# Nanobody design against a YozE SAM-like domain

The target is a YozE SAM-like domain-containing protein from Streptomycetaceae.

Target sequence: MDYQQNRTFRAWLVSYAQLHGPLGDLARSVLDDPEWPQGADDLERCRARLVARGADTGALDTLEEAWERYRRGR

Starting nanobody, numbered sequentially rather than by an antibody scheme: QVQLQESGGGLEQAGDSLRLSCAASGLNFSTDNMGWFRQAPGKEREFVAYIFAKRGSTYYTNSVKGRFTISRDNAKNTVYLQMNSLKPEDTAVYYCARDEFLGGSLPEDDYVYWGQGTQVTVSS

Modelled complex:
């Protein structure tokens, strides 16, 4: 089975924009953010972008857990 | 084998407070992320509040921020939703869930169940 081969973290994350809950909220906020890190995966740049936007600890924990789920899929 | 039982719902007036409980069995509760979701008649189930096991961080849908508080008691395997300043728009069946996908159920996620739910009705 091919796990999201060749998808970046951003591409993987925004595929959940239809969900209700923290992951869906994060996905939609990424779609709405033209300054979201593009290109190669970089969790720390993504975290820094959320911090710059005033994200609370729940949003930051959502990002971290989403990243771990994405990485486990490789 | 995992069971969740919501309780505490009722008929309230706008502005009232109400506390929901969710008793869990068959879980290793202290390591599970937990959430509250709700479904009004004719609408899809929507996310309300989420609590992370790792650091106890919480996350809320915008319409309930500042009014609702999710909390957990690991010794009692119970999640709570404190609902203050209730509005008619909060009327729904409220479901507790273990939600490994951080966002509500997907058909193929096998989910800790929502139980039967508890009805909250808020009149003006």
């Amino acid at each position: 089975m091919d796990y999201q081969q060749n998808r970046t973290f951003r591409a993987w994350l925004v595929s959940y924009a239809q969900l209700h809950g923290p992951l869906g909220d994060l996905a939609r906020s990424v779609l709405d953010d033209p300054e979201w890190p593009q290109g190669a995966d970089d969790l720390e740049r993504c975290r820094a972008r959320l911090v710059a936007r005033g994200a609370d600890t729940g949003a930051l924990d959502t990002l971290e857990e989403a990243w771990e789920r994405y990485r486990r899929g490789r | 084998q995992v069971q969740l039982q919501e309780s505490g719902g009722g008929l309230e007036q706008a502005g009232d407070s109400l506390r929901l409980s969710c008793a869990a069995s068959g879980l290793n509760f202290s390591t599970d992320n937990m959430g509250w979701f709700r479904q009004a008649p004719g609408k899809e189930r929507e996310f309300v509040a989420y609590i992370f096991a790792k650091r106890g961080s919480t996350y809320y849908t915008n319409s309930v921020k500042g009014r609702f508080t999710i909390s957990r008691d690991n010794a009692k395997n119970t999640v709570y939703l404190q609902m203050n300043s209730l509005k008619p728009e909060d009327t729904a069946v409220y479901y507790c869930a273990r939600d490994e996908f951080l966002g509500g159920s997907l058909p193929e996620d096998d989910y800790v169940y929502w139980g039967q739910g508890t009805q909250v009705t808020v009149s003006s």

All structures and outcomes here are computed predictions, untested by experiment.

## CDR2 and its CDR3 neighbours

Round 1. Is replacing Arg55 to Ser and Tyr59 to Lys in CDR2, with Glu100 to Asp in CDR3, favourable for binding?

Prediction: Unfavourable. Arg55 forms salt bridges with target Asp61 and Glu64, whereas Ser keeps only a hydrogen bond to Asp61. Lys59 pairs with target Asp56 but loses tyrosine's hydrogen bond to Asp25, and Asp100 merely grazes the target. Either loss could matter. The starting design remains the parent, the best design so far.

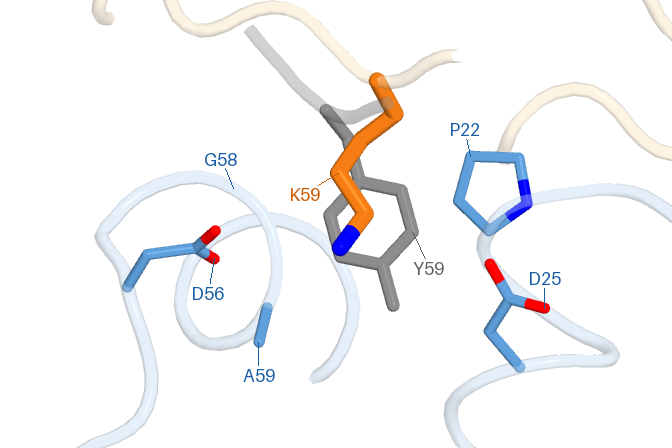
Tyr59 to Lys near target Pro22, Asp25 and Asp56, with the old side chain gray, the new one orange and target residues blue. The close-ups each come from a single predicted structure, whose polar contacts are dashed; a bond that most other predictions lack is treated as absent in the text.

Round 2. How would Tyr59 to Trp alone change engagement with the target?

Prediction: It strengthens engagement. Trp keeps the hydrogen bond to target Asp25 and the packing on Pro22, and exchanges Gly58 and Ala59 for Gly21. Its broad ring probably suits the exposed glycine and proline surface. Trp59 is carried forward.

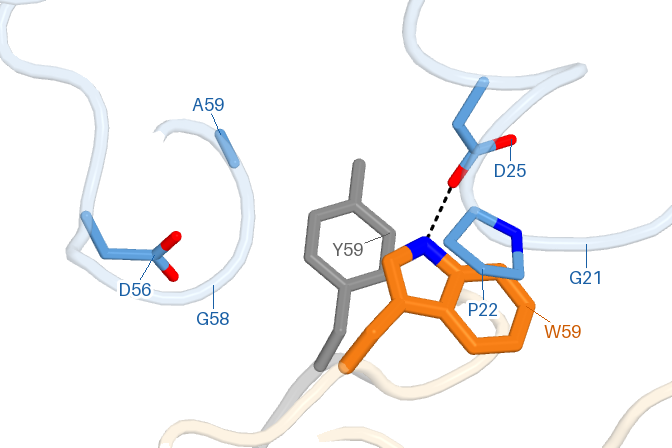
Tyr59 to Trp beside target Gly21, Pro22 and Asp25.

Round 3. Should Phe52 to Ser, in CDR2, bind worse than the parent?

Prediction: Yes, far worse. Phe lies against Asp61, Thr62 and Glu65 on a target helix. Ser hydrogen bonds to Asp61 but reaches neither of the others, which suggests that covering this surface matters.

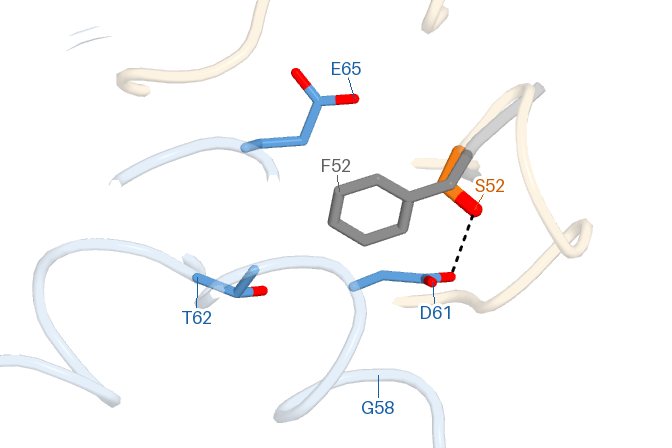
Phe52 to Ser against target Asp61, Thr62 and Glu65.

Round 4. What does Phe52 to Asn do to affinity?

Prediction: It reduces it. Asn and binder Tyr50 both gain hydrogen bonds to target Glu65, but these apparently cannot repay the lost ring packing.

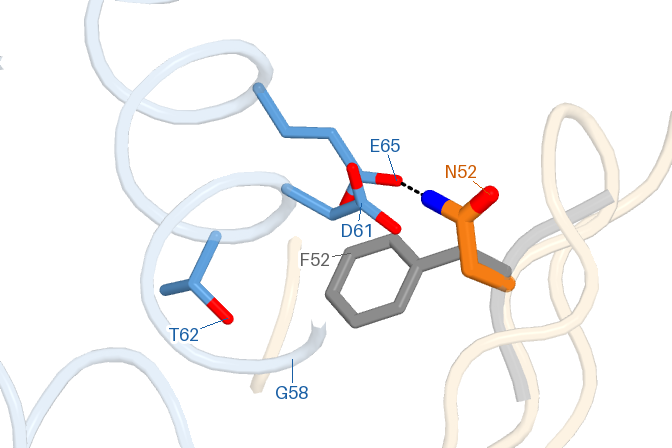
Phe52 to Asn near target Thr62 and Glu65.

Round 5. Are Ser57 to Arg and Trp59 to Phe in CDR2, with Phe101 to Arg in CDR3, beneficial, detrimental or neutral?

Prediction: Strongly detrimental, and the model cannot place the binder reliably. In the parent, Ser57 and Trp59 hydrogen bond to target Asp61 and Asp25, while Phe101 covers a patch including Pro22, Leu23 and Ala66. Phe59 cannot donate that bond, and Arg101 brings charge to a partly greasy site, but the cause is unresolved.

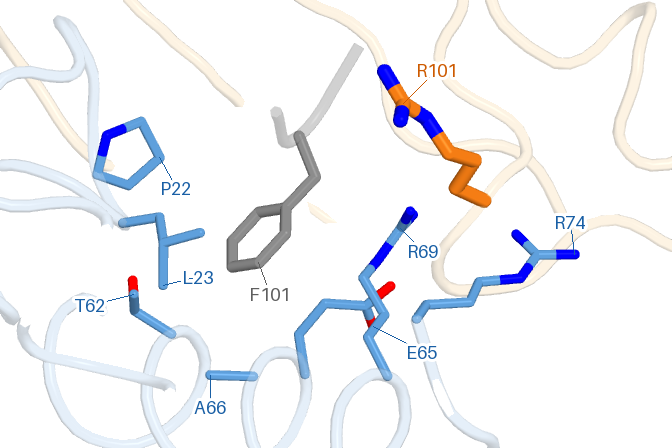
Phe101 to Arg, laid onto the earlier design's pose, near target Leu23, Glu65 and Arg69.

Round 6. Is Ser57 to Val alone favourable for binding?

Prediction: Very unfavourable. Val still touches target Thr57 and adds Gly58, but has no hydroxyl to offer Asp61. Losing that hydrogen bond is a likely cost.

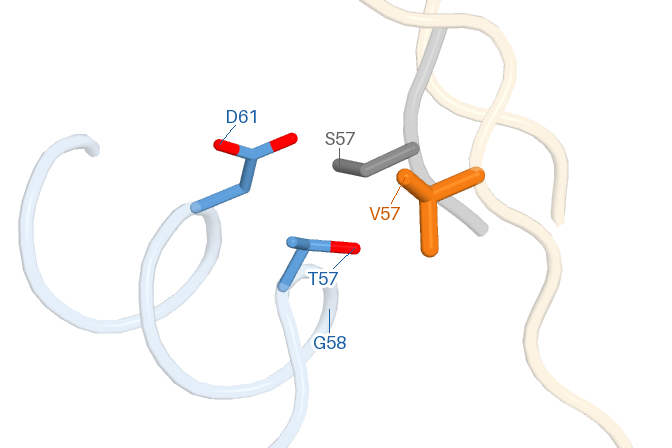
Ser57 to Val beside target Thr57, Gly58 and Asp61.

Round 7. How would Phe52 to Gln change engagement?

Prediction: It weakens it greatly. Like Asn, Gln trades the ring's packing for a hydrogen bond to target Glu65, and binder Ser57 also loses its packing on target Thr57. A polar group alone seems insufficient at position 52.

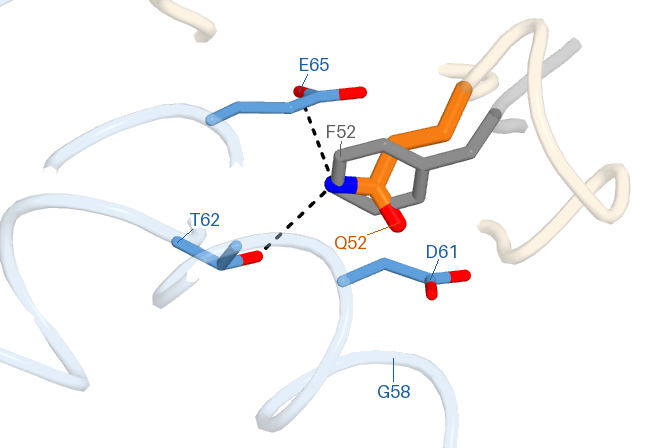
Phe52 to Gln near target Asp61, Thr62 and Glu65.

## The aromatic contacts and surrounding loops

Round 8. Should Phe52 to Trp, with Phe101 to Leu and Leu102 to Phe in CDR3, bind worse than the parent?

Prediction: No, it should bind better. Trp52 packs on target Pro22, Gly58, Asp61 and Thr62 and hydrogen bonds to Glu65, as binder Tyr50 now does too. Leu101 covers less than Phe but keeps target Leu23, Glu65 and Ala66. Where Leu102 only brushed the target, Phe settles against Trp12, Tyr16, Leu23 and Arg69. Credit cannot be divided, and all three replacements are carried forward.

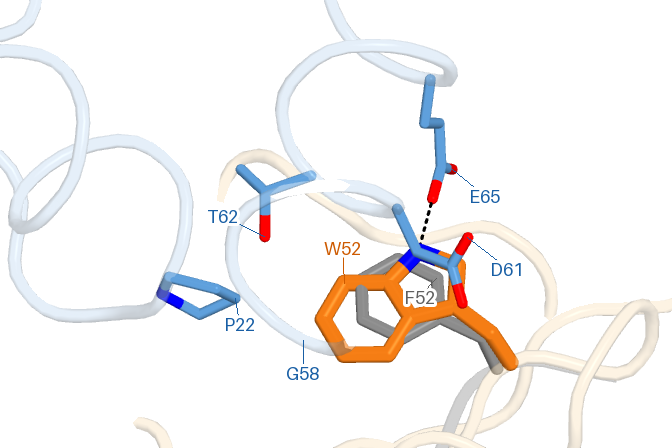
Phe52 to Trp among target Pro22, Gly58, Asp61, Thr62 and Glu65.

Round 9. What do Tyr50 to His and Trp52 to Leu in CDR2, with Asp109 to Trp in CDR3, do to affinity?

Prediction: They reduce it sharply, leaving no trustworthy pose. Both Tyr50 and Trp52 hydrogen bond to target Glu65 in the parent, while Asp109 has no steady partner. Disturbing that pair is a plausible cause.

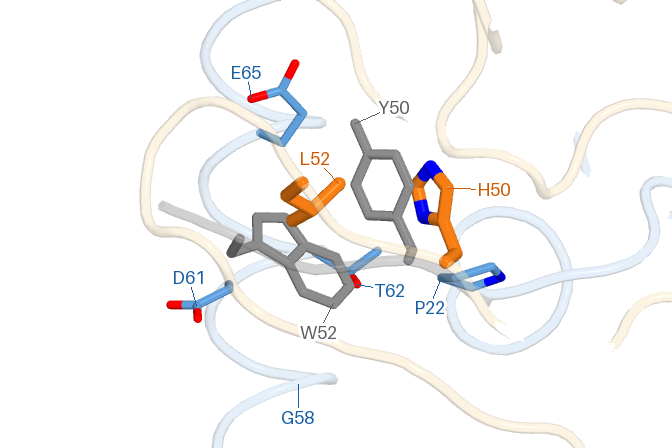
Trp52 to Leu and Tyr50 to His near target Pro22, Thr62 and Glu65.

Round 10. Which label fits the CDR3 replacements Asp99 to Ser, Leu101 to Asn and Asp109 to Thr: beneficial, detrimental or neutral?

Prediction: Strongly detrimental. Ser99 removes a negative charge near target Glu65, but the backbone hydrogen bond to Arg69 goes too. Asn101 loses leucine's packing, and position 109 stays unengaged. The binder shifts and its Phe102 leaves target Trp12 and Tyr16, suggesting that the altered residues help seat the loop.

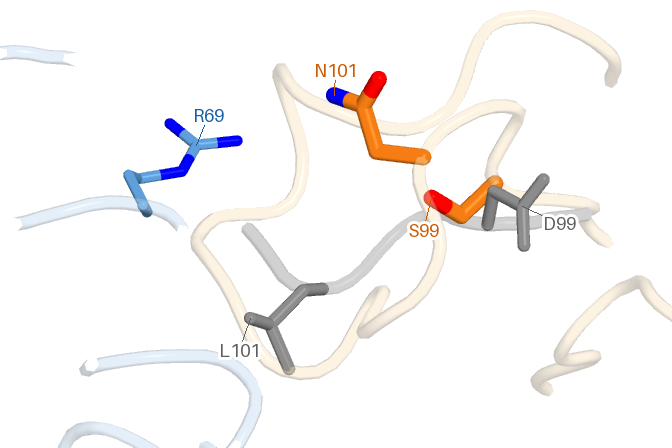
Leu101 to Asn and Asp99 to Ser near target Arg69, with the old binder laid onto the new pose.

Round 11. Are Leu101 to Phe, Phe102 to Ile and Glu108 to Ala, all in CDR3, favourable for binding?

Prediction: Very unfavourable, with no dependable placement. Earlier parents carried Phe101, and Glu108 only skims target Arg74. Suspicion therefore falls on removing the Phe102 ring from target Trp12 and Tyr16, though that change is not isolated.

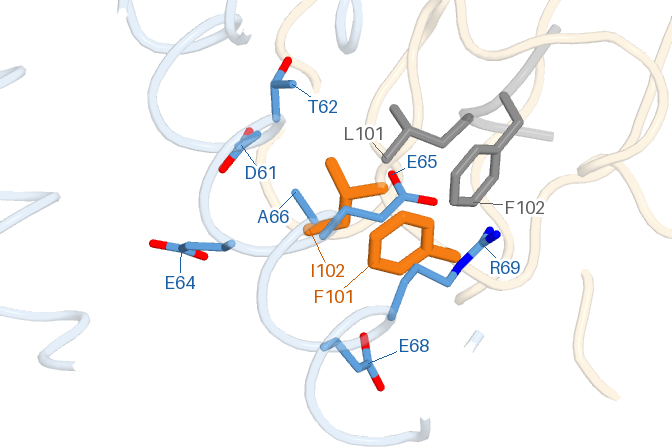
Phe102 to Ile and Leu101 to Phe, laid onto the earlier design's pose, near target Glu65, Ala66 and Arg69.

Round 12. How would Arg55 to Asn and Thr58 to Ser in CDR2, with Leu106 to Met in CDR3, change engagement?

Prediction: They weaken it greatly, and the pose becomes uncertain. Neutral Asn cannot reproduce arginine's salt bridges with target Asp61 and Glu64. The other changes are chemically milder but may contribute: in the parent, Thr58 grazes target Gly58 and Leu106 rests on Tyr16.

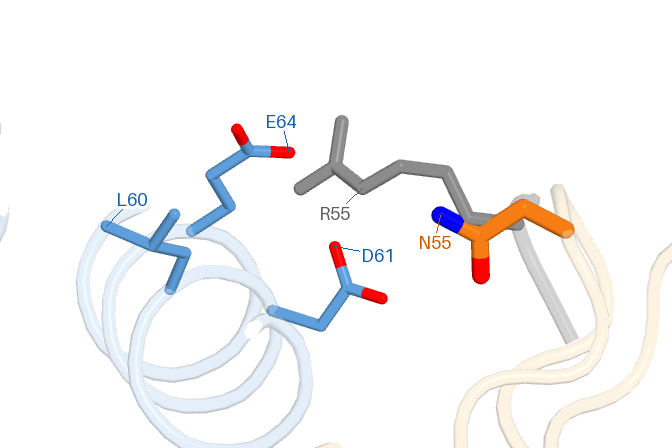
Arg55 to Asn, laid onto the earlier design's pose, near target Asp61 and Glu64.

Round 13. Should Ser105 to Asn, in CDR3, bind worse than the parent?

Prediction: No, about the same. Ser scarcely reaches target Leu19 and Asn makes no lasting contact, so little seems at stake. The parent keeps Ser105.

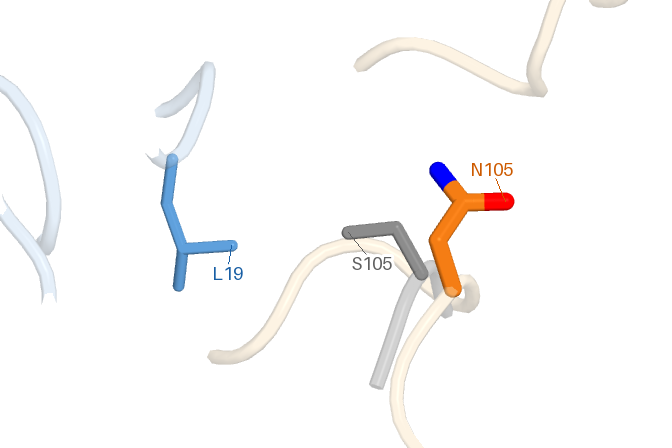
Ser105 to Asn near target Leu19.

## Around the target's Glu65, Arg69 and Pro22

Round 14. What do Tyr50 to Lys, Ser57 to Thr and Ser105 to Thr do to affinity?

Prediction: They reduce it sharply. Lys50 turns the hydrogen bond with target Glu65 into a salt bridge. Thr57 still bonds to target Asp61 but loses target Thr57, and Thr105 has no steady contact. The pose shifts, taking binder Trp52 off target Pro22 and Gly58. Since Val also fares badly at 57, a branched side chain may fit poorly there.

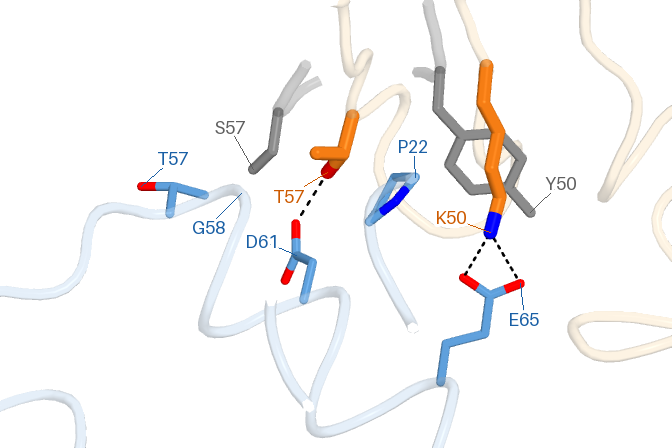
Ser57 to Thr and Tyr50 to Lys near target Thr57, Asp61 and Glu65.

Round 15. Are Trp52 to Asp, Leu101 to Pro and Phe102 to Pro beneficial, detrimental or neutral?

Prediction: Strongly detrimental, and no reliable complex emerges. Three packing side chains go at once. Asp52 would probably face the like charges of target Asp61 and Glu65, and consecutive prolines may distort CDR3.

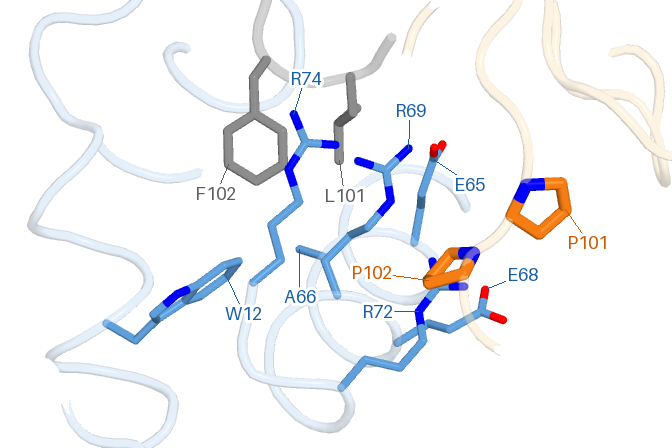
Phe102 to Pro and Leu101 to Pro, laid onto the earlier design's pose, near target Trp12, Glu65 and Arg69.

Round 16. Is Tyr50 to Lys, with Glu100 to Pro and Val112 to Thr in CDR3, favourable for binding?

Prediction: Favourable. Lys50 again replaces tyrosine's hydrogen bond with a salt bridge to target Glu65. Pro100 only brushes that residue, but removes a negative charge and may stiffen the loop. Position 112 stays out of contact. Binder Leu101 gains target Arg69 and Glu108 bonds to Tyr16, while framework Phe47 loses His20. All three replacements are carried forward. Lys50 also appears in round 14, so its companions evidently matter.

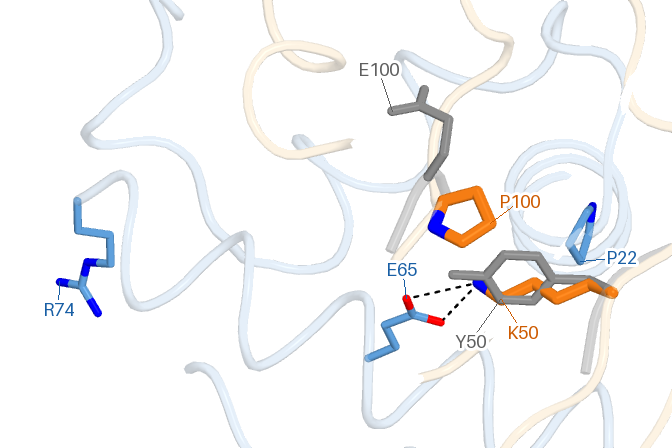
Tyr50 to Lys and Glu100 to Pro near target Pro22 and Glu65.

Round 17. How would Asp99 to Trp, Leu101 to Tyr and Tyr111 to Asn, all in CDR3, change engagement?

Prediction: They weaken it. None of the new residues holds a contact, so Leu101's packing on target Leu23, Glu65 and Arg69 is lost, along with Tyr111's on Arg69. The binder moves and its Phe102 leaves target Trp12, Tyr16 and Leu19, perhaps because the added bulk reshapes the loop.

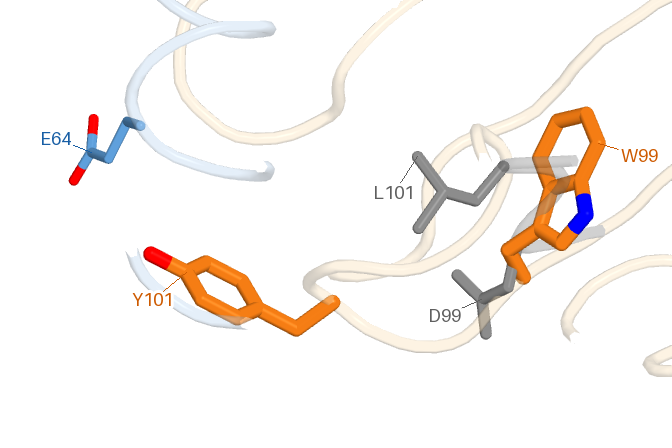
Leu101 to Tyr and Asp99 to Trp near target Glu64, with the old binder laid onto the new pose.

Round 18. Should Trp59 to Leu bind worse than the parent?

Prediction: Yes, far worse. Leu keeps target Pro22 but loses Gly21 and the hydrogen bond to Asp25, and binder Trp52 and Arg55 lose some packing too. Hydrophobicity alone appears inadequate here.

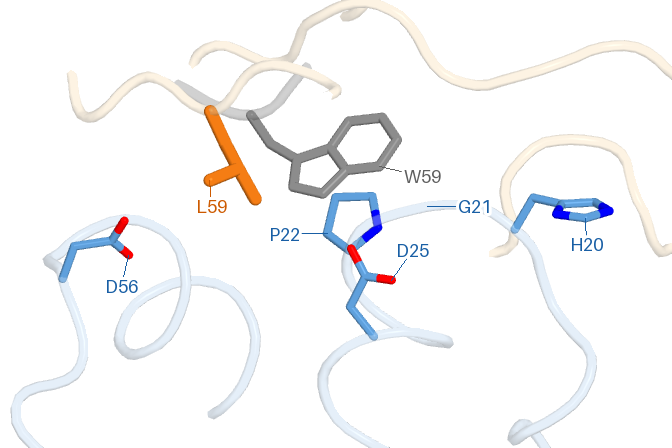
Trp59 to Leu beside target Gly21, Pro22 and Asp25.

Round 19. What do Trp52 to Thr, Phe102 to Tyr and Tyr111 to Gln do to affinity?

Prediction: They reduce it. Of tryptophan's partners on the target, Thr52 retains only Asp61. Tyr102 keeps target Tyr16 and Leu23 but loses Trp12, Leu19 and Arg69, and Gln111 also lets go of Arg69. Any of these packing losses could contribute.

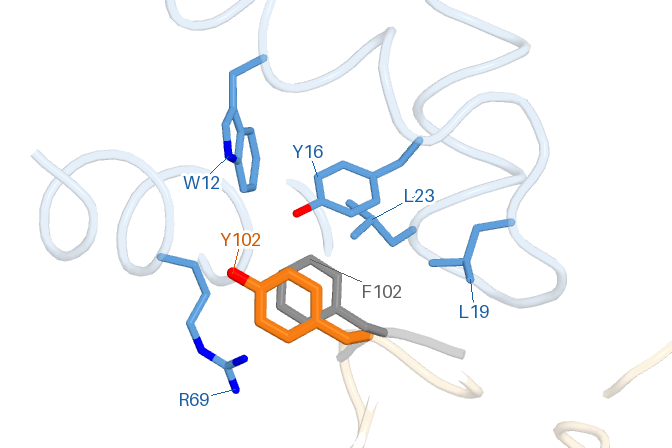
Phe102 to Tyr among target Trp12, Tyr16, Leu19, Leu23 and Arg69.

## What this target wants from a binder

The best design comes from round 16 and carries Lys50, Trp52, Trp59, Pro100, Leu101, Phe102 and Thr112. It is predicted to bind far better than the start, with a confidently modelled interface.

Final sequence: QVQLQESGGGLEQAGDSLRLSCAASGLNFSTDNMGWFRQAPGKEREFVAKIWAKRGSTWYTNSVKGRFTISRDNAKNTVYLQMNSLKPEDTAVYYCARDPLFGGSLPEDDYTYWGQGTQVTVSS

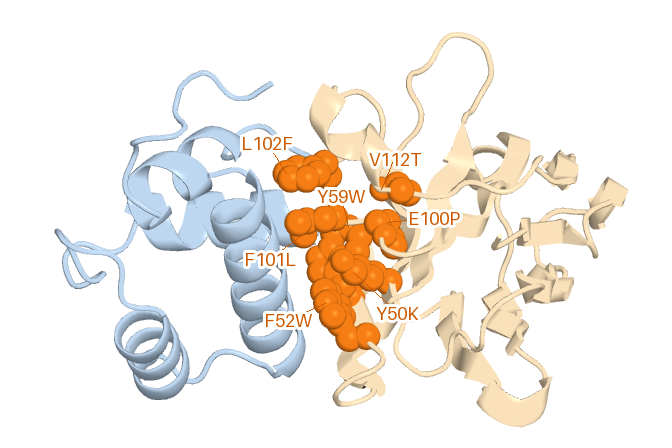
The final complex, with the target pale blue, the binder pale orange and side chains that differ from the start as orange spheres.

In CDR2, the predictions favour large rings that also donate a hydrogen bond: Trp59 over target Gly21 and Pro22, bonding to Asp25, and Trp52 across Pro22, Gly58 and Thr62, bonding to Glu65. Around them, binder Lys50, Lys54 and Arg55 supply positive charge to target Glu65, Glu64 and Asp61, while the small Ser57 offers its hydroxyl to target Thr57 and Asp61.

In CDR3, they favour hydrophobic packing: Leu101 on target Leu23, and Phe102 against Trp12, Tyr16 and Leu19, supported by binder Leu106 and Tyr111. These preferences, like those for Lys50, Trp52 and Arg55, rest on combined replacements, and Lys54 is never varied.

The clearest things to avoid, judging by single replacements, are Ser, Asn or Gln at 52, Val at 57 and Leu at 59. More tentatively, the predictions disfavour removing the charge at 55, putting a polar residue at 101 or replacing Phe102.